Reading a nanobody's interface with NusB

The starting design is a nanobody modelled against a mostly helical patch of NusB, a transcription antitermination protein from Mycoplasma.

Target sequence: MSQTKSRMNVINVIYIAELTGEELTKFNIREDYDLSENELKALDWIIEKNLLLKKLITKFTKDSWKWERIAPLERAMLIFGAFELSFRDKKIVINEIVILAKKYIYEESYKFINAILDKVADYYESKKQN

Starting nanobody: QVQLVESGGGLVQPGGSLRLSCAASGFTISTYAMYWVRQAPGKGPEWLSHMTKSGSTIKYTDSVKGRFTISRDNAKNTLYLQMNSLKPDDTAVYYCVAIRLIATLEYYWGQGTQVTVSS

Numbering runs sequentially along each chain, not by an antibody scheme. The binder's CDR3 residues I99, L101, L105 and Y107 cover target N12, Y15, I16 and L19. Binder Y35, V37 and W47 gather around target T20. In CDR2, H50 hydrogen-bonds to target D32, and K59 forms a salt bridge with target E31.

All structures here are computed, and each change in binding reflects how a structure prediction model rates the interface, not a measurement. Every mutant makes substitutions in the baseline, the best binder so far.

What does L105→Y do in CDR3?

Prediction: It scores far below the baseline. The leucine rests against target N12, Y15 and I16, whereas the tyrosine mutant cannot be placed reliably. The larger, more polar ring may fit poorly against this helix.

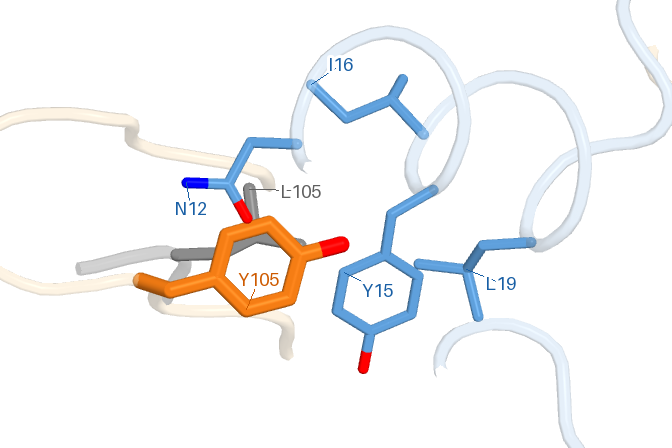
L105→Y overlaid on the earlier pose, with the old side chain gray, the new one orange and target N12, Y15, I16 and L19 blue. Dashes in these pictures mark polar contacts in a single prediction; the text follows the consensus of the predictions, so the two can differ.

How does T52→D fare together with Y107→W?

Prediction: The pair is strongly deleterious. Binder T52 grazed target D32, and Y107 lay against target L19. The mutant's pose is uncertain, so repulsion of the aspartate and crowding by the tryptophan are only possibilities.

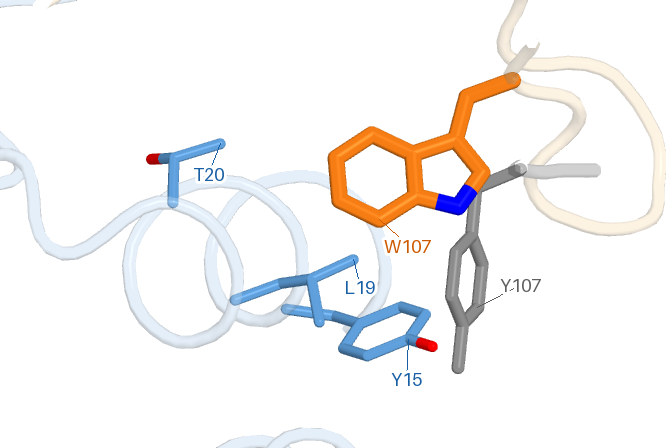
Y107→W beside target Y15, L19 and T20.

What about two arginines, Y35→R and L105→R?

Prediction: This mutant scores far below the baseline and has no dependable pose. Both original residues touched uncharged target side chains, which may offer little compensation for burying a charge.

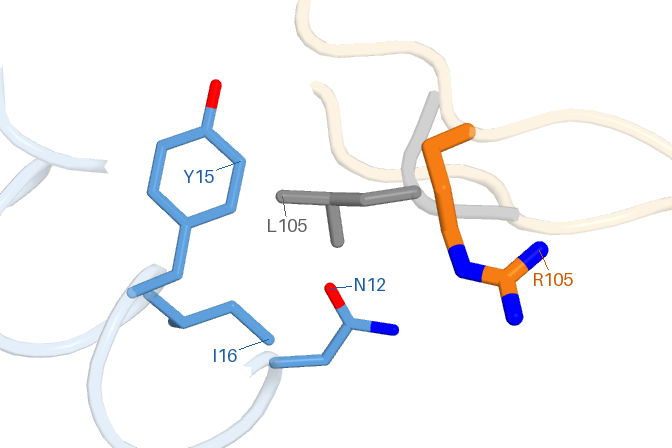
L105→R overlaid on the earlier pose, near target N12, Y15 and I16.

What happens with K59→N and L101→R?

Prediction: Together they are highly deleterious, and the binder's placement becomes unclear. Asparagine cannot keep the salt bridge to target E31, and arginine replaces a leucine that leaned on target N12. Either could be responsible.

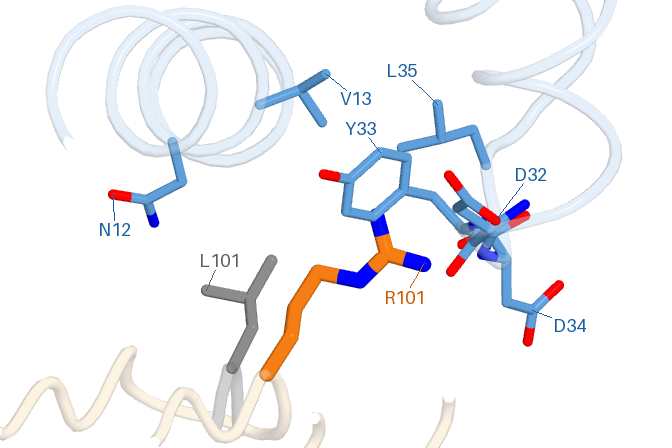
L101→R overlaid on the earlier pose, near target N12, V13, D32, Y33 and D34.

Where do K53→R and Y107→M leave the design?

Prediction: It scores far above the baseline, and both substitutions carry forward. Binder K53 had no lasting contact, but R53 forms a salt bridge with target D34 and hydrogen bonds with target E31 and D32. Its broad, positively charged guanidinium group plausibly suits this acidic stretch. Binder M107 keeps the contact with target L19, and its contribution cannot be separated.

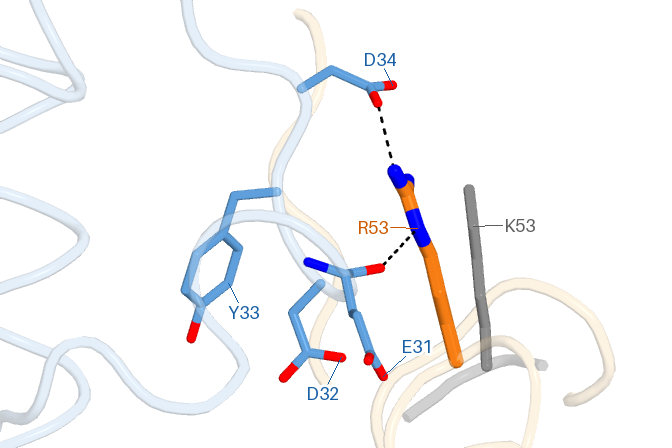
K53→R near target E31 through D34, with the old binder overlaid on the new pose.

How does CDR2 respond to H50→D and S54→R?

Prediction: The combination is deleterious. In this baseline, binder H50 hydrogen-bonds to target E22 and D32. Aspartate loses both bonds and puts a negative charge near E22, which probably outweighs the new bond from R54 to the backbone of target E31.

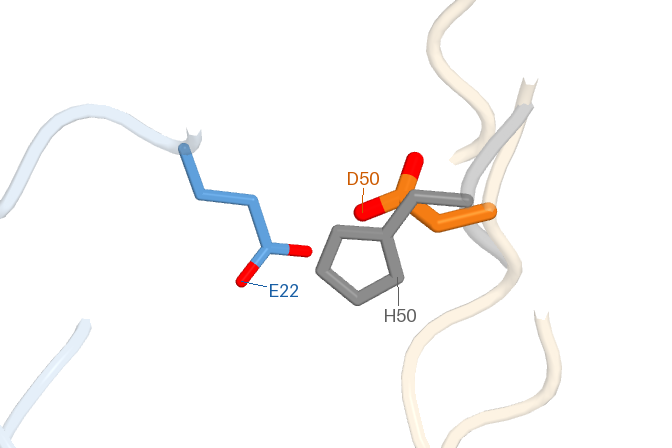
H50→D near target E22, with the old binder overlaid on the new pose.

What follows from A33→Q with S56→Y?

Prediction: The mutant scores above the baseline and replaces it. In CDR1, alanine merely touched target D32, while the longer, polar glutamine hydrogen-bonds to target D32 and Y33. Binder Y56 bonds to target E31 through its backbone, and W47 gains a bond to the backbone of target L19. The added bonds may explain the gain, though neither substitution is tested alone.

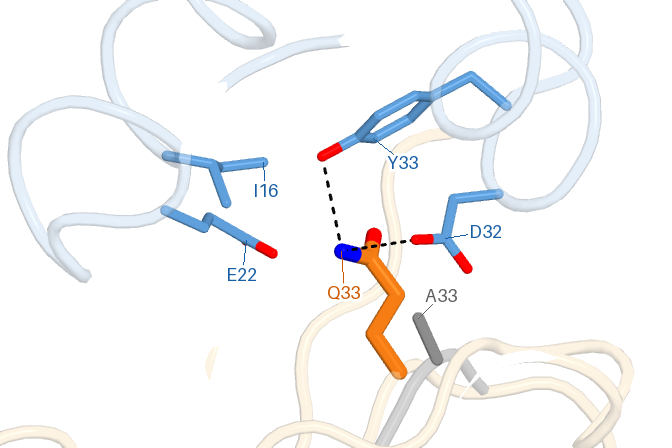
A33→Q among target I16, E22, D32 and Y33.

What do I99→F and L101→P do to the interface?

Prediction: They are strongly deleterious, leaving no trustworthy pose. Binder I99 met target I16, and L101 met target N12 and Y33. Phenylalanine may be too bulky, or proline may distort CDR3.

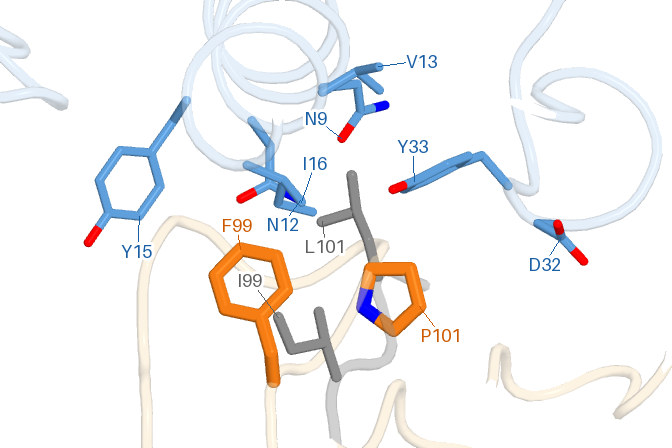
I99→F and L101→P near target N12, Y15, I16 and Y33.

Does removing a methyl group with T52→S matter?

Prediction: It is beneficial, and this mutant becomes the baseline. Serine keeps the hydrogen bond to target E31 but no longer presses against target D32. No new contact explains the gain, although a smaller side chain might let CDR2 settle more comfortably.

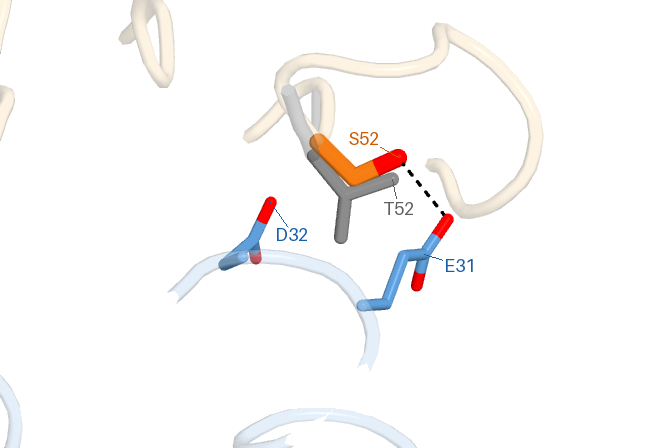
T52→S beside target E31 and D32.

How do R53→I and I102→L compare with that baseline?

Prediction: They score far below it. Isoleucine at 53 still touches target D32, but cannot make arginine's side-chain hydrogen bonds or its salt bridge to target D34. Binder residue 102 only brushes the target in either form, so position 53 is the likelier cause.

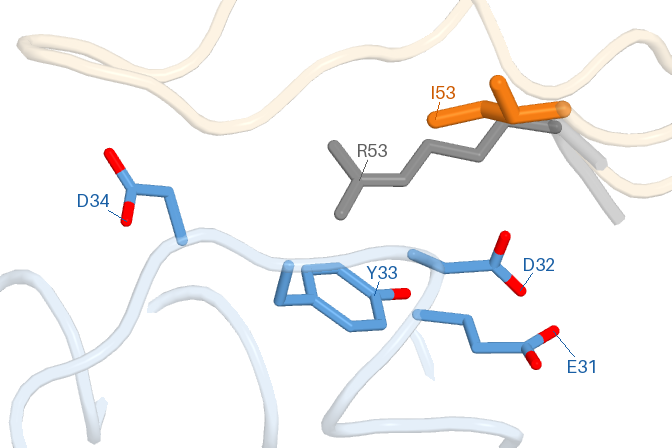
R53→I facing target E31 through D34.

What if S54→N accompanies L105→Y?

Prediction: The mutant scores far below the baseline, without a reliable pose. Binder S54 had hydrogen-bonded to target E31, but L105→Y caused a similar drop alone, so this says little about asparagine.

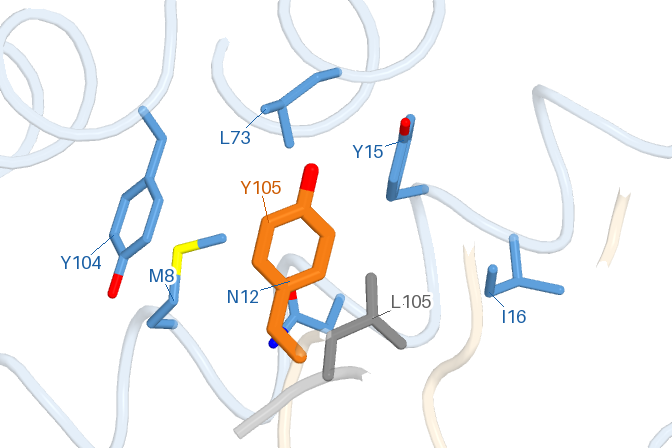
L105→Y near target M8, N12, Y15 and I16.

What is the effect of R53→K with M107→E?

Prediction: It is deleterious. Lysine retains the positive charge and bonds to target D32, yet loses the links to target E31 and D34, suggesting that arginine's shape matters too. Binder E107 trades a hydrophobic contact with target L19 for a hydrogen bond to target Y15, which may also cost something.

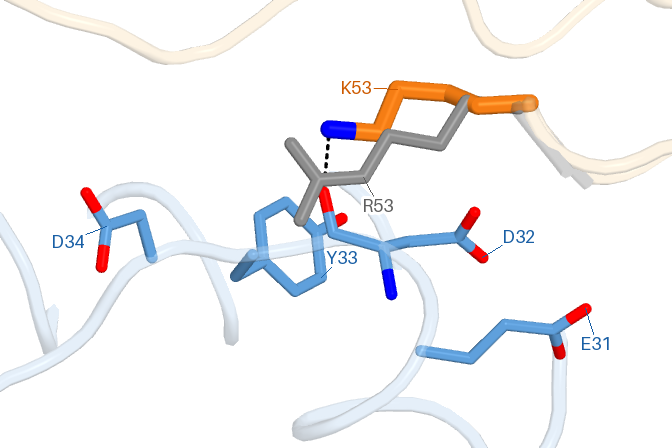
R53→K beside target E31 through D34.

How do two aromatic substitutions, S54→Y and L105→F, fare?

Prediction: They score below the baseline. Binder F105 retains target Y15 and I16 but loses N12. Binder Y54 lies against target E31, while S52 and R53 each lose a contact with that residue. Either ring may disturb the fit, though the drop is smaller than in the mutants carrying Y105.

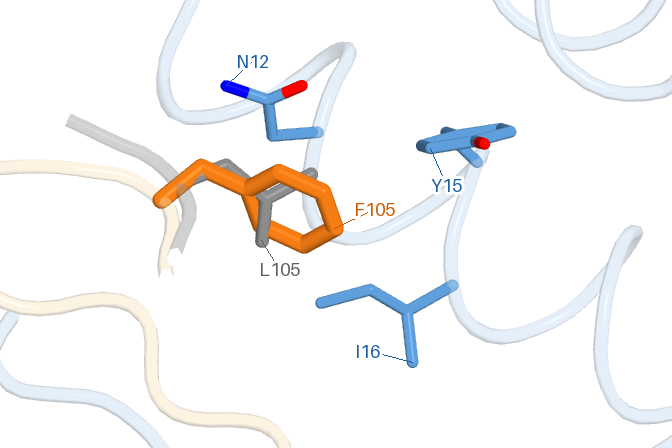
L105→F against target N12, Y15 and I16.

What comes of R53→H with A103→Y?

Prediction: The pair is deleterious. Histidine, shorter and usually uncharged, keeps a bond to the backbone of target E31 but loses the salt bridge to target D34. Binder Y103 makes new contacts with target M1 and K5, apparently without compensating.

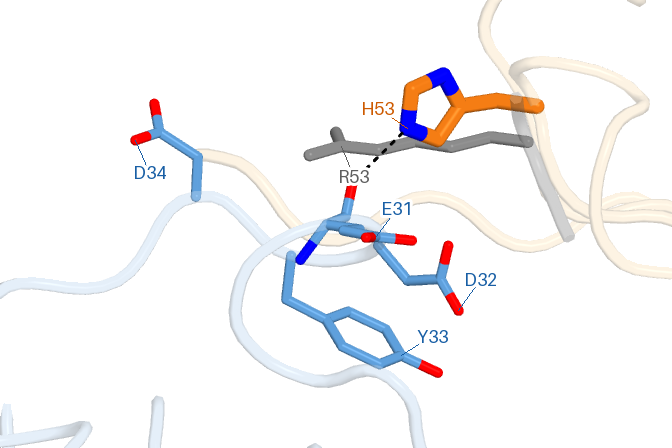
R53→H near target E31 through D34.

Where does Y35→R with L101→H land?

Prediction: It scores far below the baseline. Binder R35 still touches target T20 and adds a salt bridge to target E22, but H101 loses leucine's contacts with target N9, N12 and Y33. That lost packing may dominate, although R35 could also be harmful.

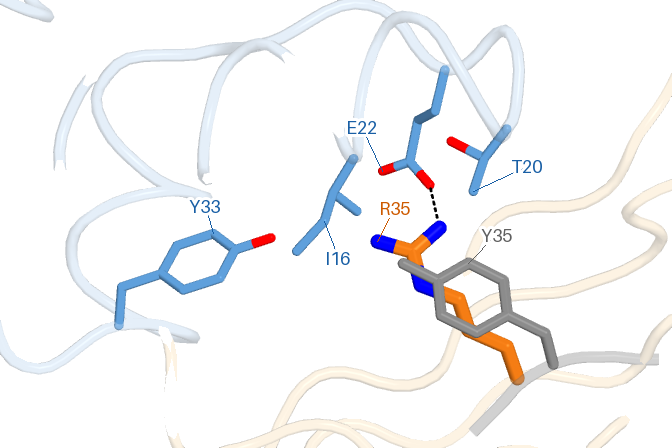
Y35→R among target I16, T20, E22 and Y33.

What do the neighbouring substitutions S52→H and R53→E do?

Prediction: They are strongly deleterious. Binder H52 contacts target E31 and D32, but E53 only skims D32, and arginine's network is gone. Binder Q33 also loses its bond to target Y33. Repulsion between the glutamate and this acidic stretch is a likely contributor.

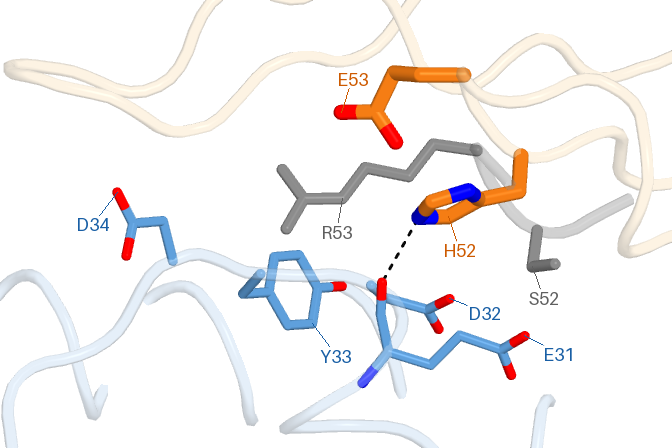
S52→H and R53→E facing target E31 through D34.

The best design carries A33→Q, T52→S, K53→R, S56→Y and Y107→M. It scores far above the start, with a confidently predicted interface.

Final nanobody: QVQLVESGGGLVQPGGSLRLSCAASGFTISTYQMYWVRQAPGKGPEWLSHMSRSGYTIKYTDSVKGRFTISRDNAKNTLYLQMNSLKPDDTAVYYCVAIRLIATLEMYWGQGTQVTVSS

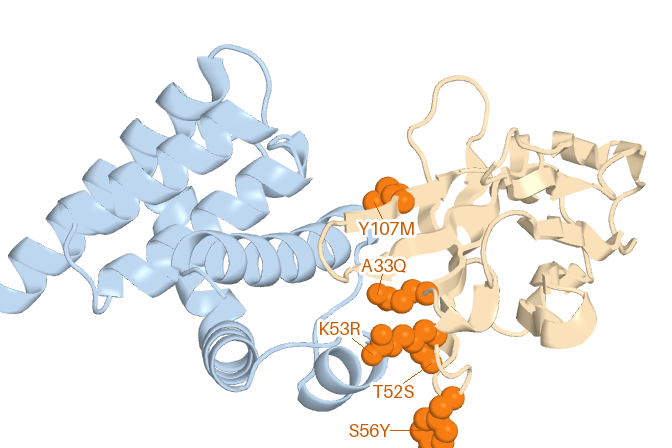
The final complex, with the target pale blue, the binder pale orange and side chains that differ from the start as orange spheres.

The predictions favor a binder that matches two kinds of surface. The target's acidic stretch from E31 to D34 appears to want arginine at binder position 53, supported by a small serine at 52 and hydrogen-bonding side chains at Q33, S54 and T57. Nearby, binder H50 bonds to target E22, and Y56 rests on target F27.

Along the target helix from N9 to T20, the predictions favor keeping the binder's moderately sized hydrophobic residues I99, L101, L105 and M107, flanked by aromatic Y35 and W47. The clearest thing to avoid is tyrosine at 105. Paired substitutions also argue, less directly, against replacing R53 or L101, placing acidic residues at 50, 52 or 53, and introducing charge at 35, 105 or 107.